Biochemist: The target is a Phage-Barnase-EndoU-ColicinE5/D-RelE like nuclease 2 domain-containing protein from the Patescibacteria group.

Target sequence: MDRIIIDAVDYRGHRVILTEKKWQEKSKQHPELKSKTFLKNLEDTIKNPEEVWEDYSDKSNKICCYKKYSKVSYVKVIIWCSSTPCNVVSAFETNKIKEEIYQPDIKRLK

Starting nanobody, numbered sequentially: QVQLQESGGGLVQAGGSLRLSCAASERADDLNSYGWFRQGPGKEREFAAAIDLTLRTTYYADSVKGRFTISRDNDKNTVYLQMNSLKPDDTAVYYCAASEWVSSTLAELLKSLAYWGQGTQVTVSS

Computed backbone of the complex, before any changes:
Amino acid sequence: MDRIIIDAVDYRGHRVILTEKKWQEKSKQHPELKSKTFLKNLEDTIKNPEEVWEDYSDKSNKICCYKKYSKVSYVKVIIWCSSTPCNVVSAFETNKIKEEIYQPDIKRLK
Amino acid sequence: QVQLQESGGGLVQAGGSLRLSCAASERADDLNSYGWFRQGPGKEREFAAAIDLTLRTTYYADSVKGRFTISRDNDKNTVYLQMNSLKPDDTAVYYCAASEWVSSTLAELLKSLAYWGQGTQVTVSS
């Protein structure tokens, strides 16, 4: 059984988890995930995002939650709800919110 | 700048107990990995115990396993080293160290340690 390192209720009321296995995997690409401060901000972004985008393209059932923690950067959290609970599939620091306007492919939820 | 302060050291008879405390002067909420090290008279500094607060993993040197317990007070952001069944060989200056990093192995945890306390003397008499 994989240990759960984040277990939060998102802004919609859905349970969202980050497993240790996923965290280890994604930390190789996104080393900020190894910071306790970043993990606290990740959890807060799940609970209290400033912007949320959903991609309705053929393969997407994911939402991207964003919250600003510095003048120049956001925490981005990618959540997939194919099962209960939902899973964090990636998270990282970014200086851009991807606002590709493909109606109906991309939709702002918040 | 993060500064760590140990407390709780002192003189104790063999078989007795002491509890050491480690507290950060600032940014305590950002710290995650903690280690306790000790340096006895004429010896090299050696690892005693460590904890990763996010993964909730603890580590102990063989020489202290079963006698020492590392833990955290959630209310005060303080890390403790409970030392039971103390022996004269436990006489040392005990140092606390910490970092912001989450580590999945002891080796990674020890490499991450960036902030060090000044140490507290523990003396165990016969």

Structural biologist: None of these binders has been made or tested, so every structure and outcome is a prediction.

Biochemist: The first step combines D30S, L53I and V102H in the binder. What do the old residues touch?

Structural biologist: D30 hydrogen-bonds to target T37 and forms a salt bridge with K40, while L53 grazes K36. V102 rests against target W23 and K34, with a backbone-to-backbone hydrogen bond to K34. The variant is expected to be a much weaker binder. It has no reliable pose, and the three effects cannot be separated.

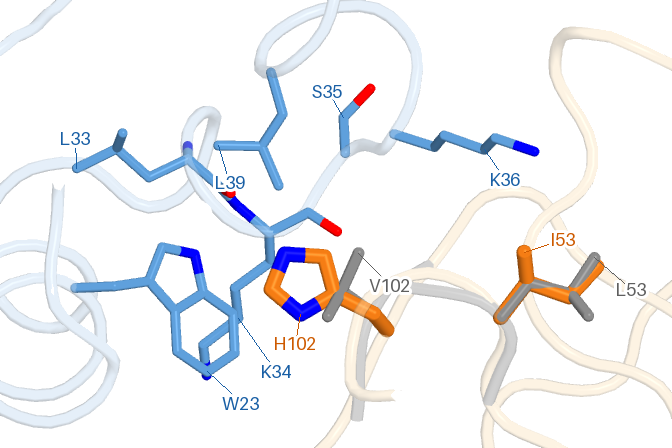
V102H and L53I on the parent's pose near target W23, K34 and K36, with old side chains gray, new ones orange and target residues blue. Dashes in these pictures mark polar contacts in a single prediction; the text goes by what most predictions agree on, which may be fewer bonds.

Biochemist: What about S104E, in CDR3?

Structural biologist: S104 just brushes target Q24. The calculation strongly disfavors the substitution. No dependable pose emerges; perhaps glutamate is repelled by nearby target E20.

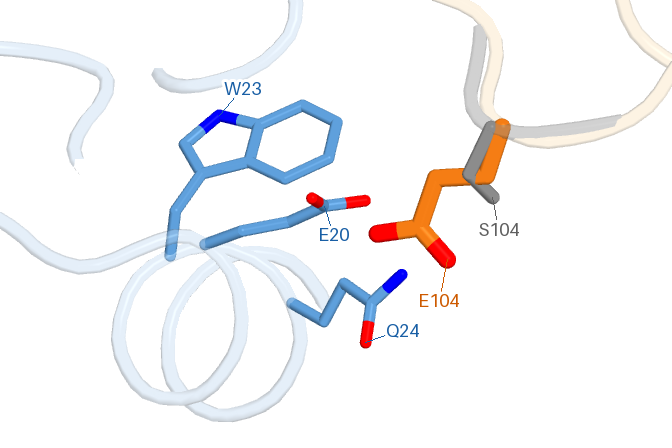
S104E on the parent's pose, beside target E20, W23 and Q24.

Biochemist: And A28S, T54L and S104N?

Structural biologist: A28 has no lasting contact, T54 skims target K36 and L39, and S104 skims Q24. Predicted binding is about unchanged, so the parent stays. L54 packs against target I5 and N104 grazes E20, W23 and Q24, but binder D29 loses its backbone hydrogen bond to target K40. These changes may cancel.

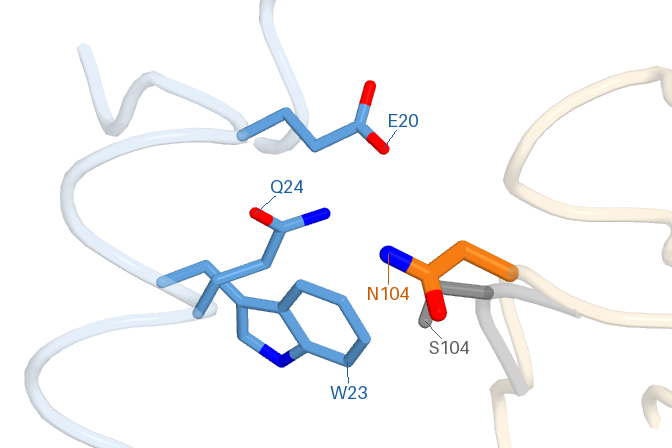
S104N with target E20, W23 and Q24.

Biochemist: How does V102E fare?

Structural biologist: It replaces the CDR3 valine lying against target W23 and K34. A far weaker binder is expected. The pose is uncertain, plausibly because burying a carboxylate in a nonpolar contact is costly.

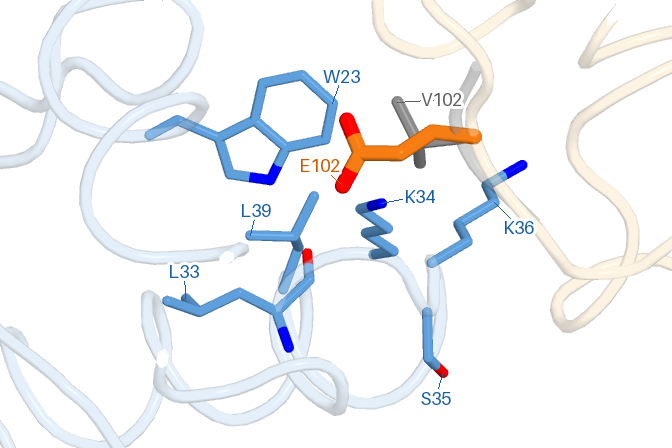
V102E on the parent's pose, near target W23, K34 and L39.

Biochemist: What does R56K do in CDR2?

Structural biologist: R56 has only a glancing contact with target R3. The calculation is essentially indifferent, and the parent stands. Lysine makes no persistent contact, though binder L55 now reaches target I5. Position 56 seems peripheral.

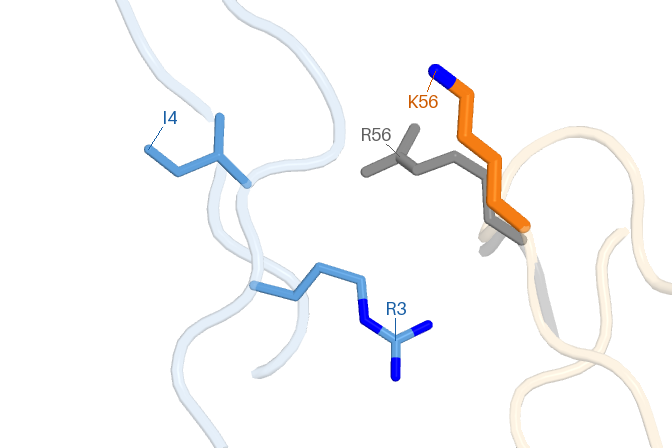
R56K beside target R3 and I4.

Biochemist: Next come L55V, T57I and E100D.

Structural biologist: L55 lies against target E20 and W23 and has a backbone hydrogen bond to R3, which T57 also hydrogen-bonds. E100 pairs its backbone with that of target K36. The set is disfavored by the calculation. Its pose is unreliable; reduced reach at 55 or the lost hydroxyl at 57 could contribute.

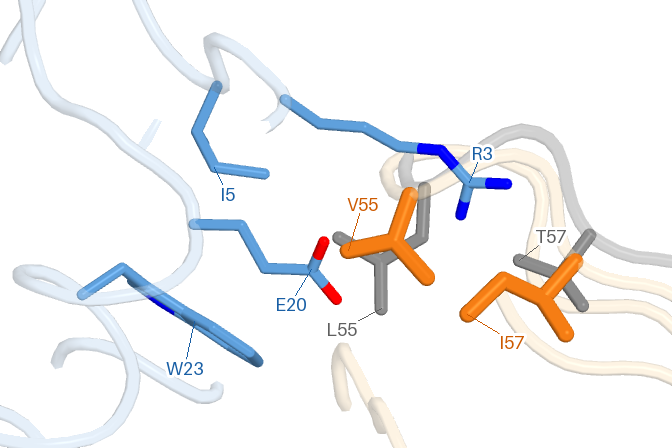
L55V and T57I near target R3, I5, E20 and W23.

Biochemist: And L55W?

Structural biologist: Again this removes the leucine touching target R3, E20 and W23. The result is expected to be a stronger binder and becomes the parent. Tryptophan spreads over target R3, I4, I5, E20 and W23, its broad ring probably burying more surface. Binder T54 now meets target I5, and binder S104 hydrogen-bonds to target E20 and Q24, although D30 loses its salt bridge.

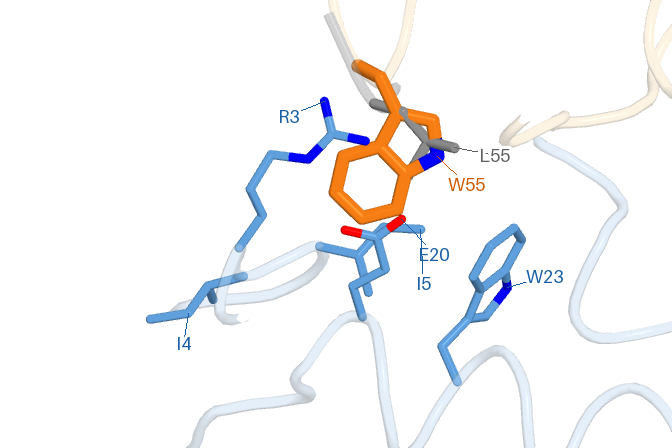
L55W with target R3, I4, I5, E20 and W23.

Biochemist: What happens with L53W and W55F?

Structural biologist: L53 grazes target K36, and W55 covers the patch from R3 to W23. The calculation disfavors the pair. W53 gains nothing, F55 misses target I4, and binder S104 loses its bond to target E20. The smaller ring at 55 may cover too little.

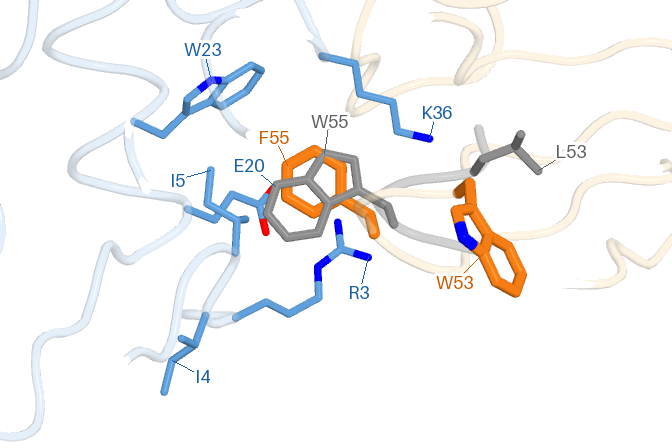
W55F and L53W near target I4, I5, W23 and K36.

Biochemist: How about S104W with E108W?

Structural biologist: S104 hydrogen-bonds to target E20 and Q24, and E108 forms a salt bridge with target K34. This should be a much weaker binder, by the prediction. No trustworthy pose results; two bulky rings may crowd a polar edge.

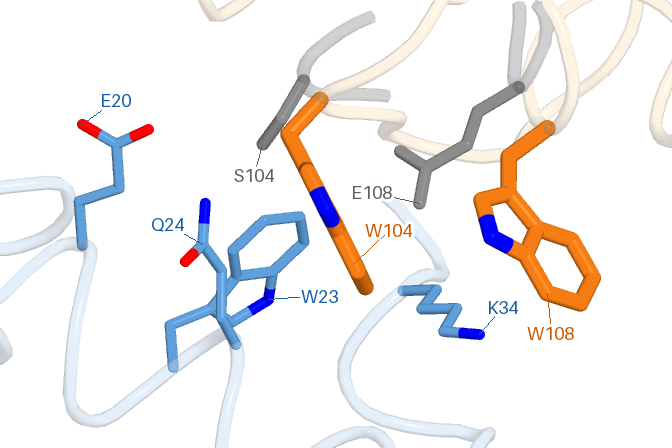
S104W and E108W near target E20, Q24 and K34.

Biochemist: And L31N, in CDR1?

Structural biologist: L31 hydrogen-bonds to target K36 through its backbone. Asparagine is heavily disfavored by the calculation. The pose is doubtful, and the contacts don't explain why, since asparagine has the same backbone. Leucine may support the loop's shape.

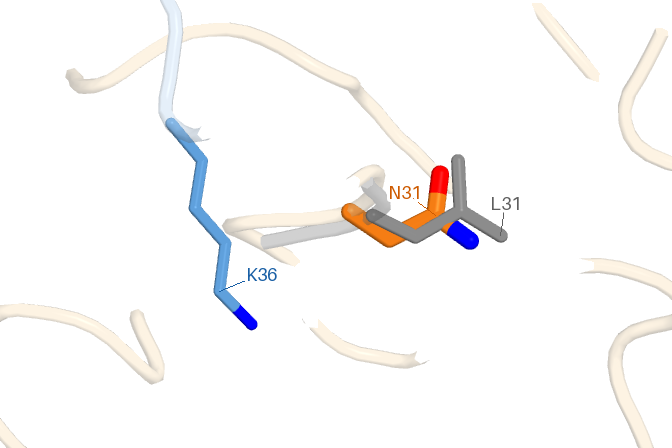
L31N on the parent's pose, beside target K36.

Biochemist: Now take D30Q, W101V and E108D.

Structural biologist: D30 hydrogen-bonds to target T37, W101 leans on K34 and S35, and E108 pairs with K34. The calculation favors the combination, making it the parent. Yet Q30 only skims target K36 and T37, V101 skims K34, D108 has no steady partner, and binder S104 loses target E20. These contacts don't account for the gain.

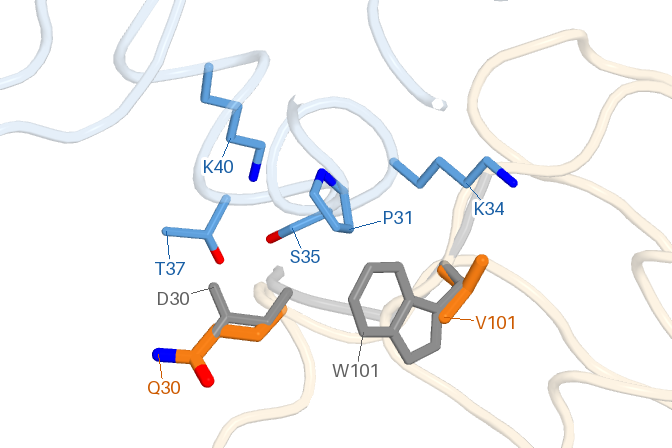
D30Q and W101V near target K34, S35, T37 and K40.

Biochemist: What does W55E give?

Structural biologist: W55 covers target R3, I4, I5, E20 and W23. With glutamate, the design is expected to be a far weaker binder. It lacks a credible pose, probably because a charge replaces a broad nonpolar surface, next to the like-charged target E20.

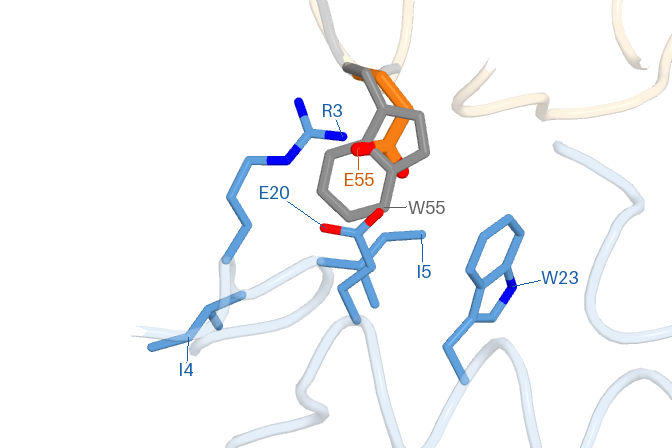
W55E on the parent's pose, near target R3, I5, E20 and W23.

Biochemist: And Q30L, E100L and V102A?

Structural biologist: Q30 brushes target K36 and T37, and E100 makes its backbone bond to K36. V102 now nestles among target W23, K34, K36 and L39. The calculation strongly disfavors this step. The pose is unresolved; alanine might underfill the site, but its effect isn't isolated.

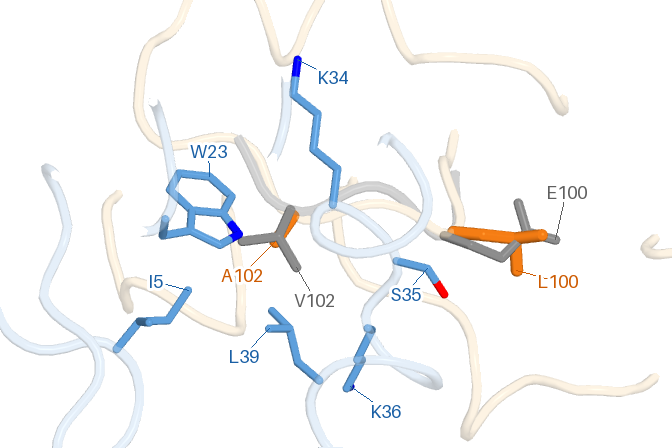
V102A and E100L on the parent's pose, near target W23, K34, K36 and L39.

Biochemist: What about E100Y?

Structural biologist: E100 shares a backbone hydrogen bond with target K36. We expect a much weaker binder. Tyrosine loses that bond and merely grazes target K34, S35 and K36, while binder D29 and W55 lose target K40 and I4, respectively. The ring may shift the loop, and an acid may better suit these lysines.

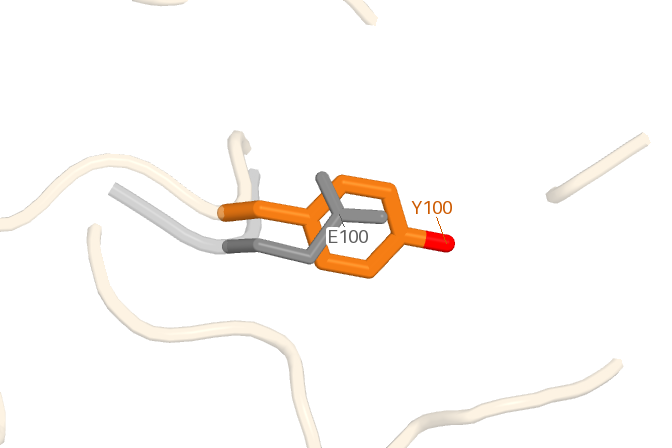
E100Y, with no target residue close enough to be drawn.

Biochemist: Then W55F, V101W and T105N?

Structural biologist: W55 spans its usual patch, V101 skims target K34, and T105 has no regular contact. Together they are disfavored by the calculation. W101 regains target K34 and S35, and N105 adds no contact. F55 again misses target I4, a plausible cause, though phenylalanine never appears alone.

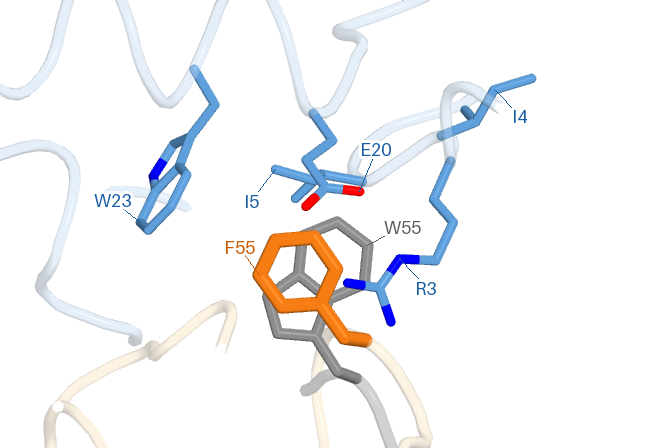
W55F with target R3, I4, I5, E20 and W23.

Biochemist: How do T57Q and V101I do?

Structural biologist: T57 now only grazes target R3, as V101 does K34. The variant is expected to be a stronger binder and is carried forward as the parent. Both new residues keep the same faint contacts, leaving the gain unexplained.

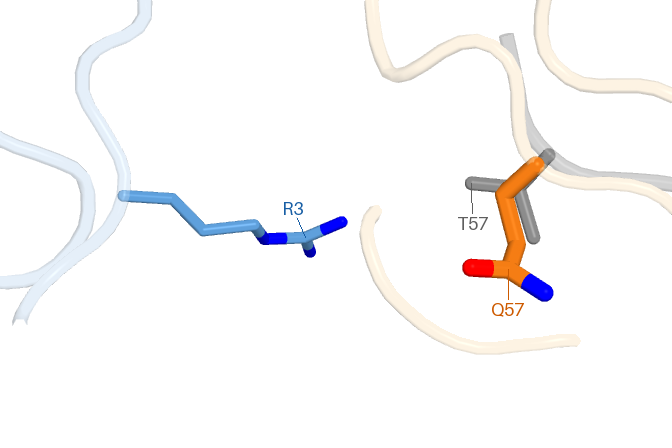
T57Q beside target R3.

Biochemist: And L53R with V102I?

Structural biologist: L53 brushes target K36, while V102 sits among W23, K34, K36 and L39. The calculation disfavors them by a wide margin. No convincing pose appears. Arginine could repel target K36, or isoleucine could overfill the valine's site.

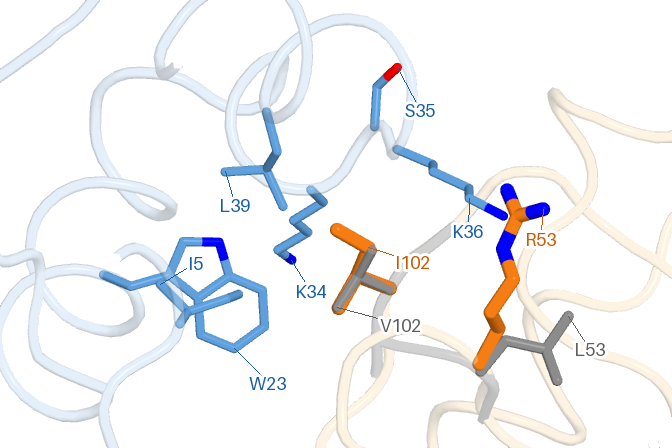
V102I and L53R on the parent's pose, near target W23, K34, K36 and L39.

Biochemist: What of E100R, I101L and S104Y?

Structural biologist: E100 bonds to the backbone of target K36, I101 grazes K34, and S104 hydrogen-bonds to Q24. A far weaker binder is expected. R100 keeps the backbone bond, L101 packs against target K34, and Y104 against W23 and Q24. The added packing may be outweighed by placing arginine near lysines or losing serine's hydrogen bond.

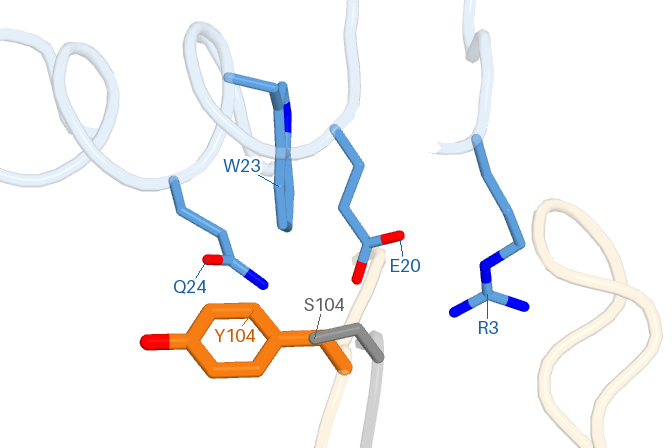
S104Y with target R3, E20, W23 and Q24.

Biochemist: And V102E in this parent?

Structural biologist: The valine contacts target W23, K34, K36 and L39. Once more, the calculation strongly disfavors glutamate. The pose is unreliable, suggesting that nearby lysines cannot compensate for lost nonpolar packing.

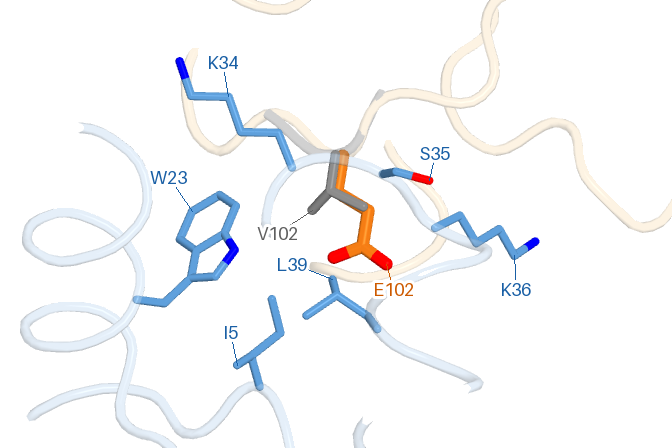
V102E on the parent's pose, near target W23, K34, K36 and L39.

Biochemist: Which design is best overall?

Structural biologist: The one carrying D30Q, L55W, T57Q, W101I and E108D. It has a confidently modelled interface and is expected to be a much stronger binder than the starting nanobody.

Final sequence: QVQLQESGGGLVQAGGSLRLSCAASERADQLNSYGWFRQGPGKEREFAAAIDLTWRQTYYADSVKGRFTISRDNDKNTVYLQMNSLKPDDTAVYYCAASEIVSSTLADLLKSLAYWGQGTQVTVSS

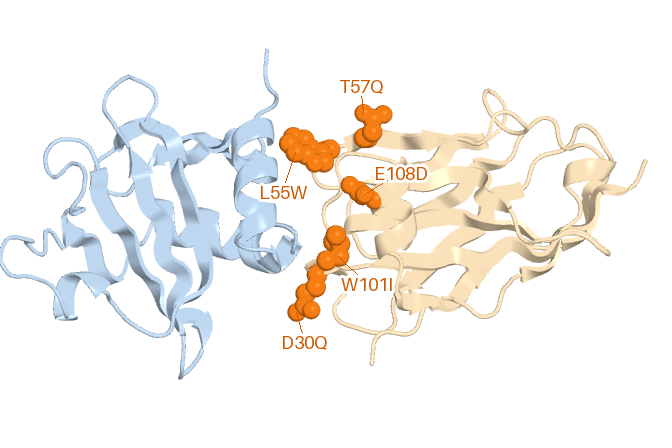
The final complex, with the target pale blue, the binder pale orange and side chains that differ from the start as orange spheres.

Biochemist: So what does this target want from a binder?

Structural biologist: The predictions favor two nonpolar anchors: tryptophan at binder position 55, covering target R3, I4, I5, E20 and W23, and valine at 102, among target W23, K34, K36 and L39. Backbone hydrogen bonds tie binder V102 to target K34, and binder L31 and E100 to target K36; the side chains at 31 and 100 seem to matter too. Binder 104 suits a small, neutral polar residue facing target Q24. Glutamine at 30 and 57, isoleucine at 101 and aspartate at 108 are favored only as parts of combinations.

The calculations argue against glutamate at 55, 102 or 104, asparagine at 31 and tyrosine at 100. Less directly, they also discourage a smaller ring at 55, bulky aromatics at 104 and added positive charge near target K36.